The target was peptidase M56 from Paenibacillus, possibly a single domain of it.

Target sequence: MSINNIPLSKNITEIDLTAYKKNPDFNDKHTKDADHRYFENFLIVYSSSGEIMKLQTLSESEFSSISGHKLQKLEDVKNKLGNHFVDQSYDSAQSLNAIVYYDKINRTKASFVYPHNNKQDQIVVWTILEKY

Starting nanobody (VHH), numbered sequentially along the chain: EVQLVESGGGVVQPGGSLRLSCAASGSILKNRVMAWYRQAPGKQRELVALITSSGLTSSADSVKGRFTISRVNAKDTVYLQMNSLRPEDTALYYCYMLQFTPSGYVVYWGQGTLVTVSS

This is the structural model for those sequences.
């Protein structure tokens, strides 16, 4: 599972961040515990040791992938990741639901957010990959 | 600040066509989910059609094959082409924009444009 071919399992030192265009609307954030780097279509958060803690899309044009398969529709996510997920209302006022896959061995989770009320062609609009 | 202004609503006979427009002011549509929702009297608001910034579309089953959502980013405009209109399509139609941010998201709604399908 990756965003822009970056998996949570890599260290930031393995990633050439100069290959990505900076986000024009959001400035990078430097905190005591982590660096937040914002690019046009995604963000990455990593610790002072370079451990990647979070990957998130900033545009629905950006998708997570597994084995070269883009996860654009909720059906594609379920076909690749299976049916062992947690269903939740992400924001009912905005008609957003999510399915969440947990990897308890590696302590990671993947959240796929989609607009609610279409039963057949649900499109993933926001993906969050993070360590917990 | 982003504002969404819908136009193109009106009264039309069954089987007729309308094209709704949604103009976004103060923002470029790049990297935005755009959608049309509708609310008929006494009903809950429902998603009609959605388009991603990459051009992927999704439609409610009730309008599939009849309604087509599209976007022209150079004009900051989203369209809903409605064909083969039925009386049950009568509703207030809302433009919707969703923008994801590092800390969450922002949602914008238009004021709505009324579509009435009656013989």
């Amino acid at each position: 599972m990756s965003i822009n071919n970056i998996p949570l399992s890599k260290n930031i030192t393995e990633i050439d961040l100069t290959a990505y265009k900076k986000n024009p609307d959001f400035n990078d954030k430097h905190t005591k515990d982590a660096d937040h780097r914002y690019f046009e279509n995604f963000l990455i958060v990593y610790s002072s040791s370079g451990e990647i803690m979070k990957l998130q899309t900033l545009s629905e044009s950006e998708f997570s992938s597994i084995s070269g398969h883009k996860l654009q529709k909720l059906e594609d996510v379920k076909n690749k990741l299976g049916n062992h997920f947690v269903d939740q209302s992400y924001d009912s006022a905005q008609s957003l639901n999510a399915i969440v896959y947990y990897d308890k061995i590696n302590r990671t989770k993947a959240s796929f957010v989609y607009p609610h009320n279409n039963k057949q062609d649900q499109i993933v609009v926001w993906t969050i990959l993070e360590k917990y | 600040e982003v504002q969404l202004v819908e136009s193109g609503g009106g009264v039309v006979q069954p089987g007729g066509s309308l094209r709704l427009s949604c103009a976004a002011s103060g923002s470029i549509l790049k990297n935005r989910v755009m959608a049309w929702y509708r609310q008929a009297p006494g009903k809950q608001r429902e998603l009609v059609a959605l388009i991603t910034s990459s051009g992927l579309t999704s439609s409610a089953d009730s309008v599939k094959g009849r309604f087509t959502i599209s976007r022209v980013n150079a004009k900051d405009t989203v369209y809903l082409q409605m064909n083969s209109l039925r009386p049950e399509d009568t509703a207030l139609y809302y433009c919707y924009m969703l923008q994801f941010t590092p800390s969450g998201y922002v949602v914008y709604w238009g004021q709505g444009t009324l579509v009435t399908v009656s013989s």

All structures and binding outcomes here were predicted in silico, and none was measured.

The first mutant, S58V in CDR2, left computed binding about level with the starting design. The serine had hydrogen-bonded to target N118 and the backbone of target D121. Valine has no hydroxyl and lost those bonds, but still rested against target D121 and I123. Either the bonds were worth little or new CDR1 contacts with target F26 and E40 made up for them. The starting sequence remained the working design.

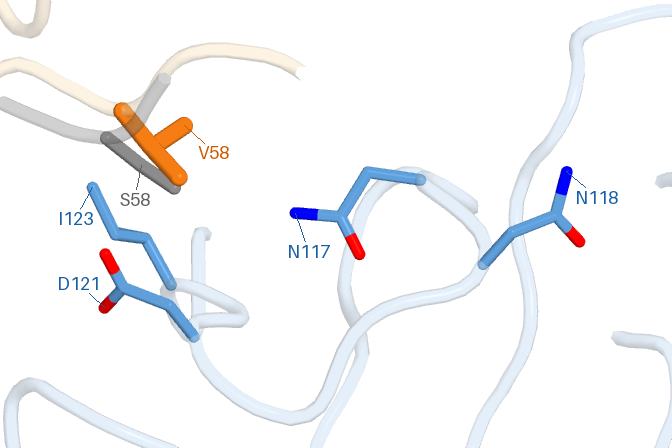
Binder S58V beside target N117, N118, D121 and I123, with the old side chain in gray, the new one in orange and target residues in blue. In every panel, a dashed line is a polar contact in that particular model; the text goes by what most predictions agree on, which may be fewer bonds.

Y105H in CDR3 was predicted to be tolerated, without improving on the working design. The tyrosine had lain against target Y90, D91, Q94, L96 and W126 while hydrogen-bonding to D91. The smaller histidine kept Y90 and D91, including the bond, and lost the rest. That suggested a polar ring reaching target D91 could do much of the job.

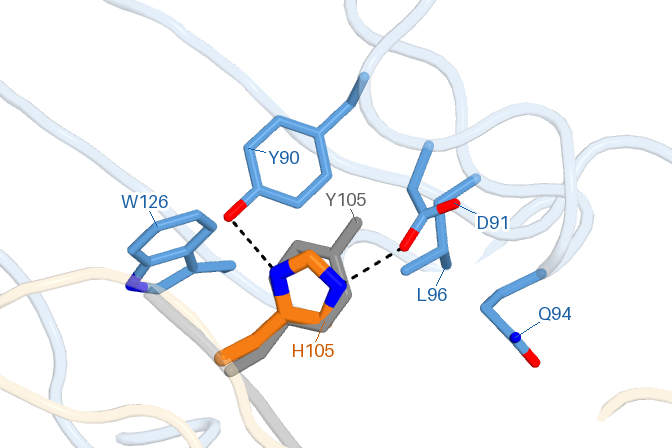
Binder Y105H among target Y90, D91, Q94, L96 and W126.

With L98I/V107I, both in CDR3, computed binding hardly moved, and the pair was not kept. The side chain at binder position 98 traded target L96 and V125 for W126, while binder I107 kept the valine's contact with target Q94 and also reached L96. This largely hydrophobic patch seemed to accept more than one arrangement of aliphatic side chains.

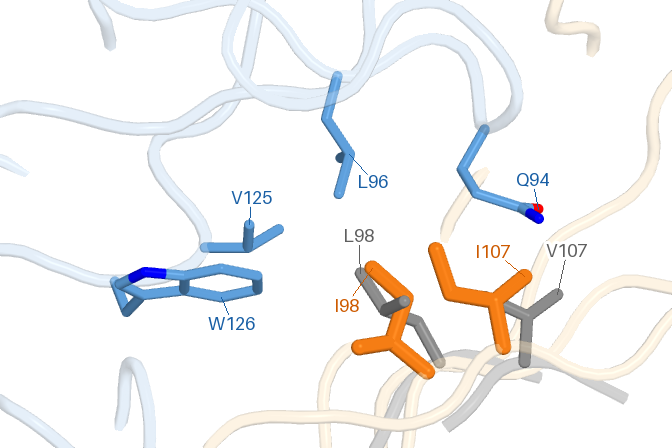
Binder L98I/V107I with target Q94, L96, V125 and W126.

N31H/S58H also finished roughly even in the prediction and was set aside. In CDR1, H31 stayed against target S59 but hydrogen-bonded to the backbone of target E40, where the asparagine had bonded to S59. Binder H58 switched from target N118 to N117, keeping the bond to the D121 backbone and the contact with I123. Both histidines thus found polar partners close to the old ones.

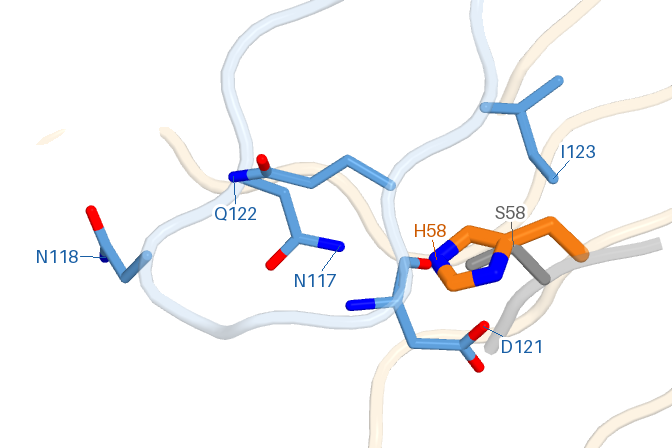
Binder S58H near target N117, N118, D121, Q122 and I123.

R32T/F100L gave neither a predicted gain nor a loss, so the working design stood. Binder R32 in CDR1 had only grazed target E60, and threonine made no lasting contact. In CDR3, leucine kept the phenylalanine's contact with target W126 and exchanged V125 for target L58. A nonaromatic hydrophobe apparently sufficed there, at least in this pair.

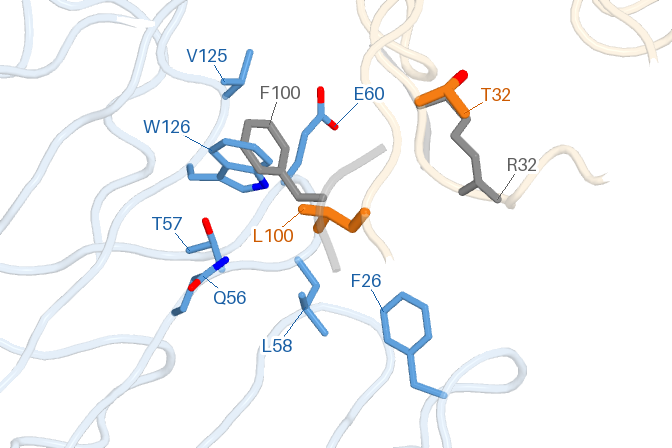
Binder R32T/F100L with target F26, Q56, T57, L58, E60, V125 and W126.

The prediction treated V33A/P102S as neutral, and neither mutation was retained. Shortening binder V33 removed its contact with target V125 and left only a slight touch on E60. At binder position 102, serine sat against target F26 and Y38 as proline had, and added a hydrogen bond from its backbone to Y38. A small loss in CDR1 may have offset a small gain in CDR3.

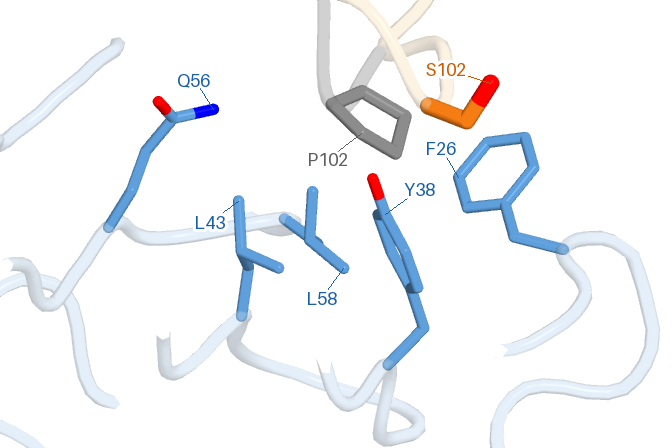
Binder P102S beside target F26, Y38, L43, Q56 and L58.

For S59D/P102L, computed binding was again essentially unchanged, and the pair was dropped. Binder S59 in CDR2 had bonded through its backbone to target N118, whereas aspartate merely brushed target Q120. Binder L102 took over the proline's contacts with target F26 and Y38. The proline ring was evidently not needed to reach those aromatics, and the N118 bond appeared dispensable.

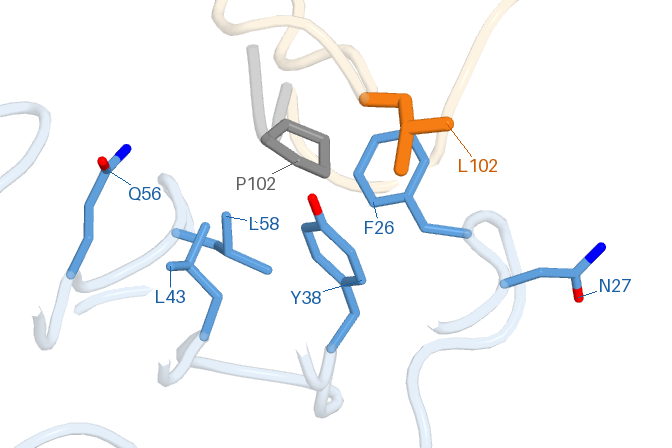
Binder P102L beside target F26, N27, Y38, L43, Q56 and L58.

N31E was predicted to be tolerated but brought no advantage, so it was not kept. The binder lost the asparagine's hydrogen bond to target S59, and the new carboxylate lay near the like charge of target E40. Binder V33 and S53 also lost contacts with target E60. These changes looked unfavorable, and the contacts did not explain why they cost so little.

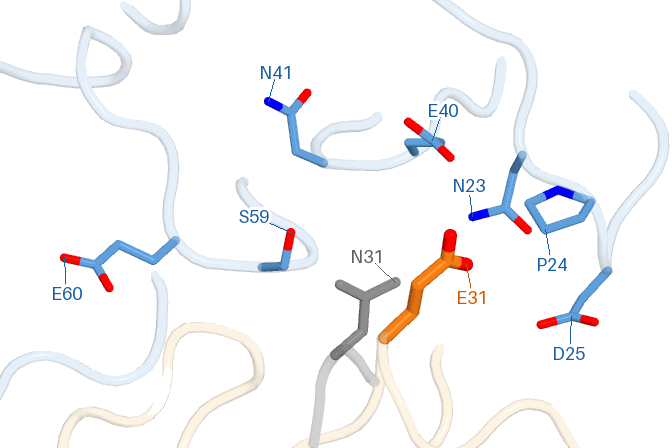
Binder N31E near target N23, P24, D25, E40, N41, S59 and E60.

S58F/G104L sent computed binding down sharply and was discarded. The mutant could not be placed reliably on the target, so its contacts were unknown. Phenylalanine may have been too bulky beside target D121 and I123, although valine and histidine had fitted. Alternatively, binder G104, which had no regular target contact, may have allowed a CDR3 backbone shape that leucine disfavors. The pair could not separate these explanations.

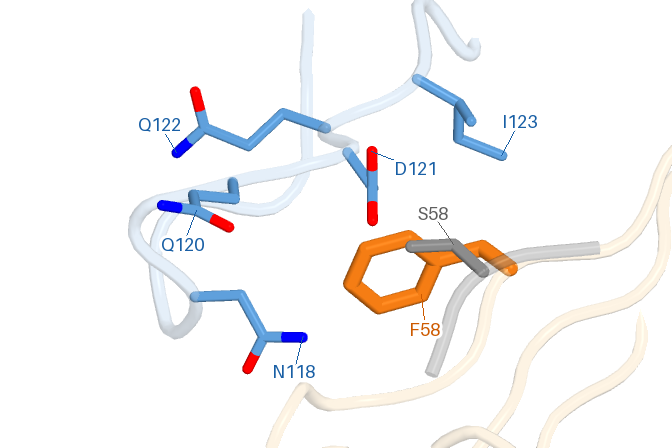
Binder S58F with target N118, Q120, D121, Q122 and I123.

L50E in CDR2 produced a large predicted loss, and the working design kept its leucine. That side chain had rested on target P115, whereas the glutamate mutant had no dependable binding position. Burying a carboxylate against a nonpolar proline ring would strip it of water without supplying a partner, which probably accounted for the result.

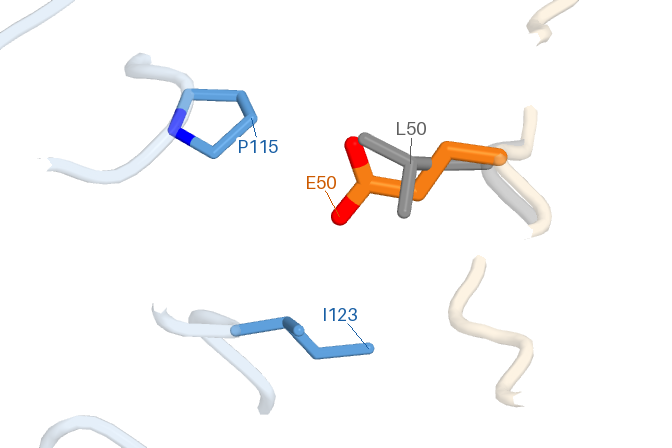
Binder L50E, laid onto the earlier design's pose, beside target P115 and I123.

V33R/S58E came out behind in the prediction and was rejected. Its placement was too uncertain to read contacts from. Arginine put a long, charged side chain where binder V33 had met target V125 and E60, and glutamate put an acid where binder S58 had adjoined target D121. Crowding at the first site or repulsion at the second could have been responsible.

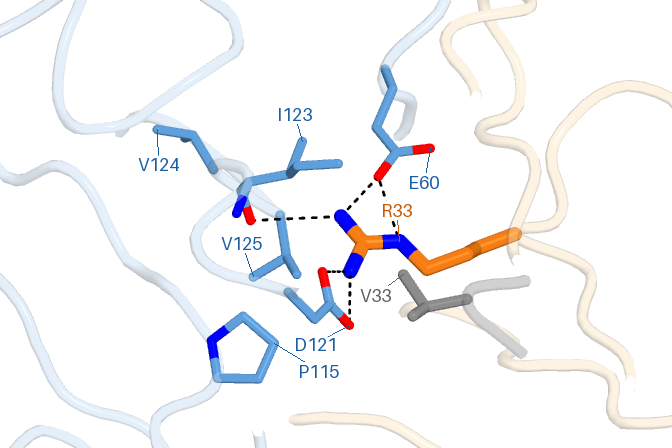
Binder V33R with target E60, P115, D121, I123, V124 and V125.

With R32L, computed binding went up, and this mutant became the working design. Leucine, like the arginine before it, only skimmed target E60, so no firm salt bridge had been sacrificed. Elsewhere, the backbone of binder P102 gained a hydrogen bond to target Y38, while binder V33 lost target E60 and binder F100 lost target V125. The direct contacts did not explain the gain, which may have come from a small shift in how the loops sat.

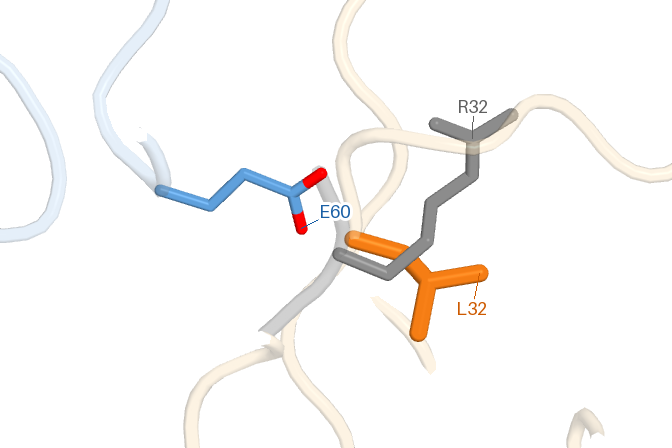
Binder R32L beside target E60.

T101V/P102Q in CDR3 was predicted to be advantageous, and both mutations joined the working design. Binder position 101 made only glancing contact with target F26 before and after. Binder Q102 lay against target F26 and Y38, kept the backbone bond to Y38, and added a hydrogen bond to the backbone of target N27. Glutamine's reach and polar tip plausibly offered something serine and leucine had not, but V101 may have contributed too.

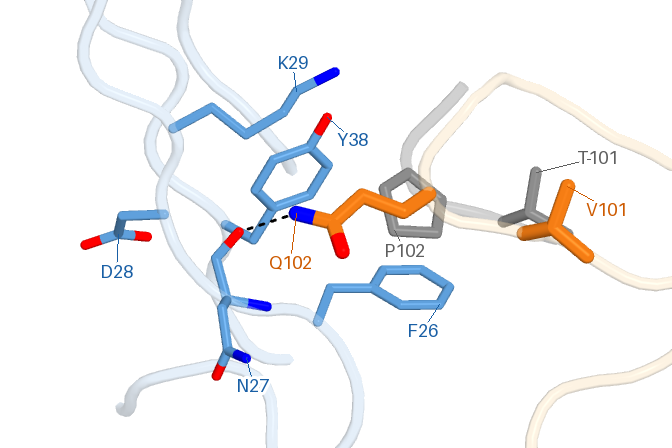
Binder T101V/P102Q with target F26, N27, D28, K29 and Y38.

K30P/L98I came out ahead in the prediction and was carried forward. Binder K30 had formed a salt bridge with target E40 in the starting design but no longer had a stable contact, and proline just reached target D25. Binder I98 kept target W126 and gave up L96, while binder L32 newly met W126. Proline may have steadied CDR1 in a useful shape. L98I had been neutral alongside V107I, but that was a different background, so the credit could not be assigned.

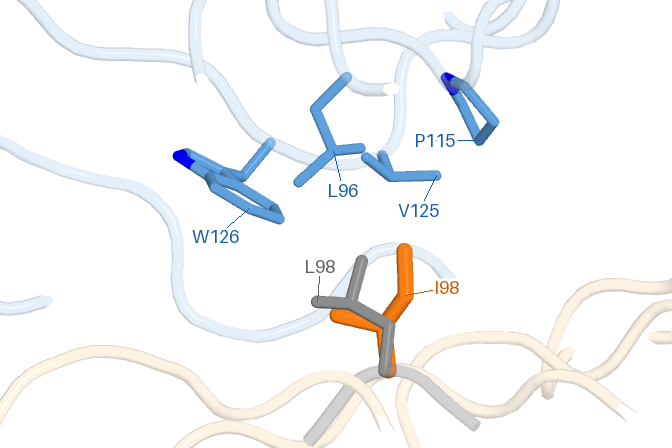
Binder L98I among target L96, P115, V125 and W126.

S103P made no appreciable difference to computed binding and was not adopted. The binder's serine had no consistent partner, and proline only grazed target K29. Nearby, binder F100 picked up target T57 and binder Q102 picked up K29, while binder L32 lost target S59. Position 103 seemed peripheral enough to accept a stiffer residue without benefiting from it.

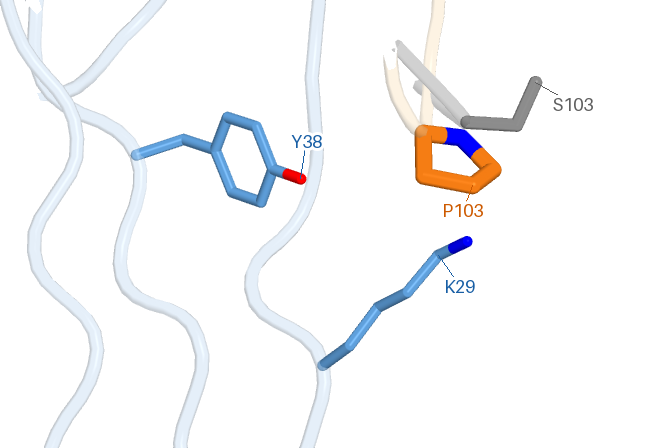
Binder S103P near target K29 and Y38.

Computed binding went down with L32Y/Q102H, leaving the working design as it was. Binder L32 had by then settled against target S59, E60, V125 and W126, and tyrosine held none of those contacts, perhaps because its ring did not fit. Binder H102 preserved most of the glutamine's interactions and added target K29, but lost the side-chain hydrogen bond to target Y38. The contacts pointed more toward position 32, though neither mutation was tried alone.

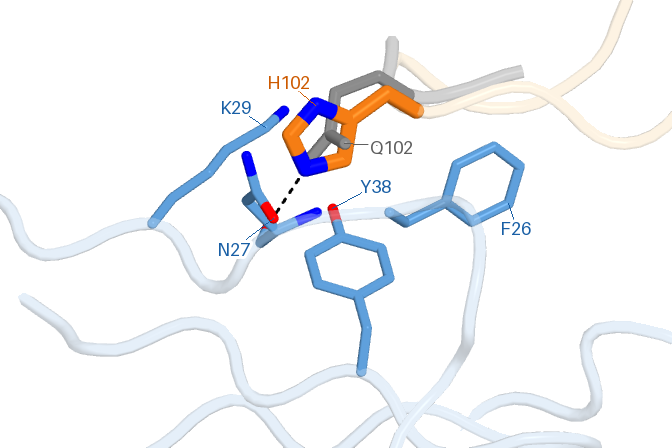
Binder Q102H with target F26, N27, K29 and Y38.

S54A/Y105F was predicted to be damaging and was not kept. In CDR2, alanine lost the serine's side-chain hydrogen bond to target E60 and its contact with S61, bonding to E60 through its backbone instead. Binder F105 still lay against target Y90, D91, L96 and W126 but could not hydrogen-bond to D91. Either missing hydroxyl could have mattered. A role for the D91 bond would fit the earlier tolerance of histidine, which preserved it.

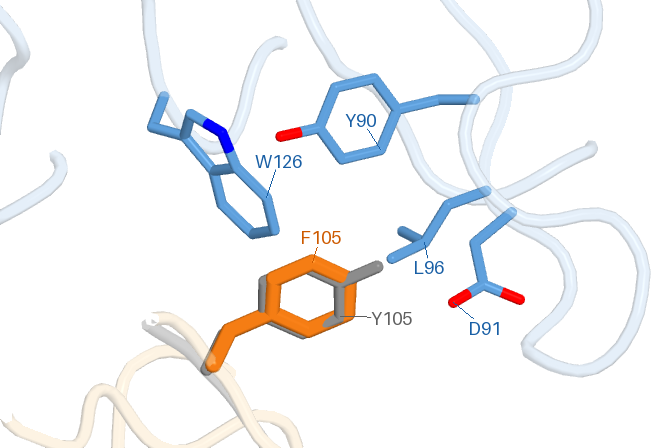
Binder Y105F among target Y90, D91, L96 and W126.

The best design overall carried K30P/R32L/L98I/T101V/P102Q. It came out far ahead of the starting nanobody in predicted binding, with a confidently modelled interface.

Final sequence: EVQLVESGGGVVQPGGSLRLSCAASGSILPNLVMAWYRQAPGKQRELVALITSSGLTSSADSVKGRFTISRVNAKDTVYLQMNSLRPEDTALYYCYMIQFVQSGYVVYWGQGTLVTVSS

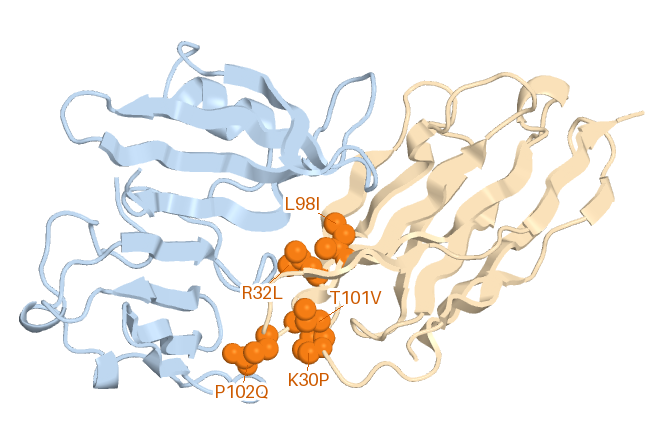
The whole final complex, with the target in pale blue, the binder in pale orange and side chains that differ from the start as orange spheres.

The predictions favored a hydrophobic center on the binder. Binder L32, V33, I98 and F100 covered the patch around target V125 and W126, and binder L50 and L56 covered target P115 and I123 between them. Leucine at binder position 32 was a predicted gain by itself, and glutamate at 50 was a large predicted loss by itself, making these the clearest cases for aliphatic side chains.

Around that center, the favored design placed hydrogen-bonding groups against the target's polar residues. Binder T52 and S54 met target E60, a polar ring at binder 105 met target D91, and binder Q102 met target Y38 and the N27 backbone. The binder's K64 also formed a salt bridge with target D121, and its Y96 and W109 bonded to target Q94, though none of these three was varied. Proline at binder 30 and valine at 101 belonged to favored pairs, while positions 31, 59, 103 and 107 accepted the replacements tried.

Above all, the predictions argued against an acid at binder position 50. On the weaker evidence of paired mutations, they also disfavored tyrosine at 32, arginine at 33, phenylalanine or glutamate at 58, leucine in place of G104, histidine in place of Q102, and removing the hydroxyls at 54 and 105 together.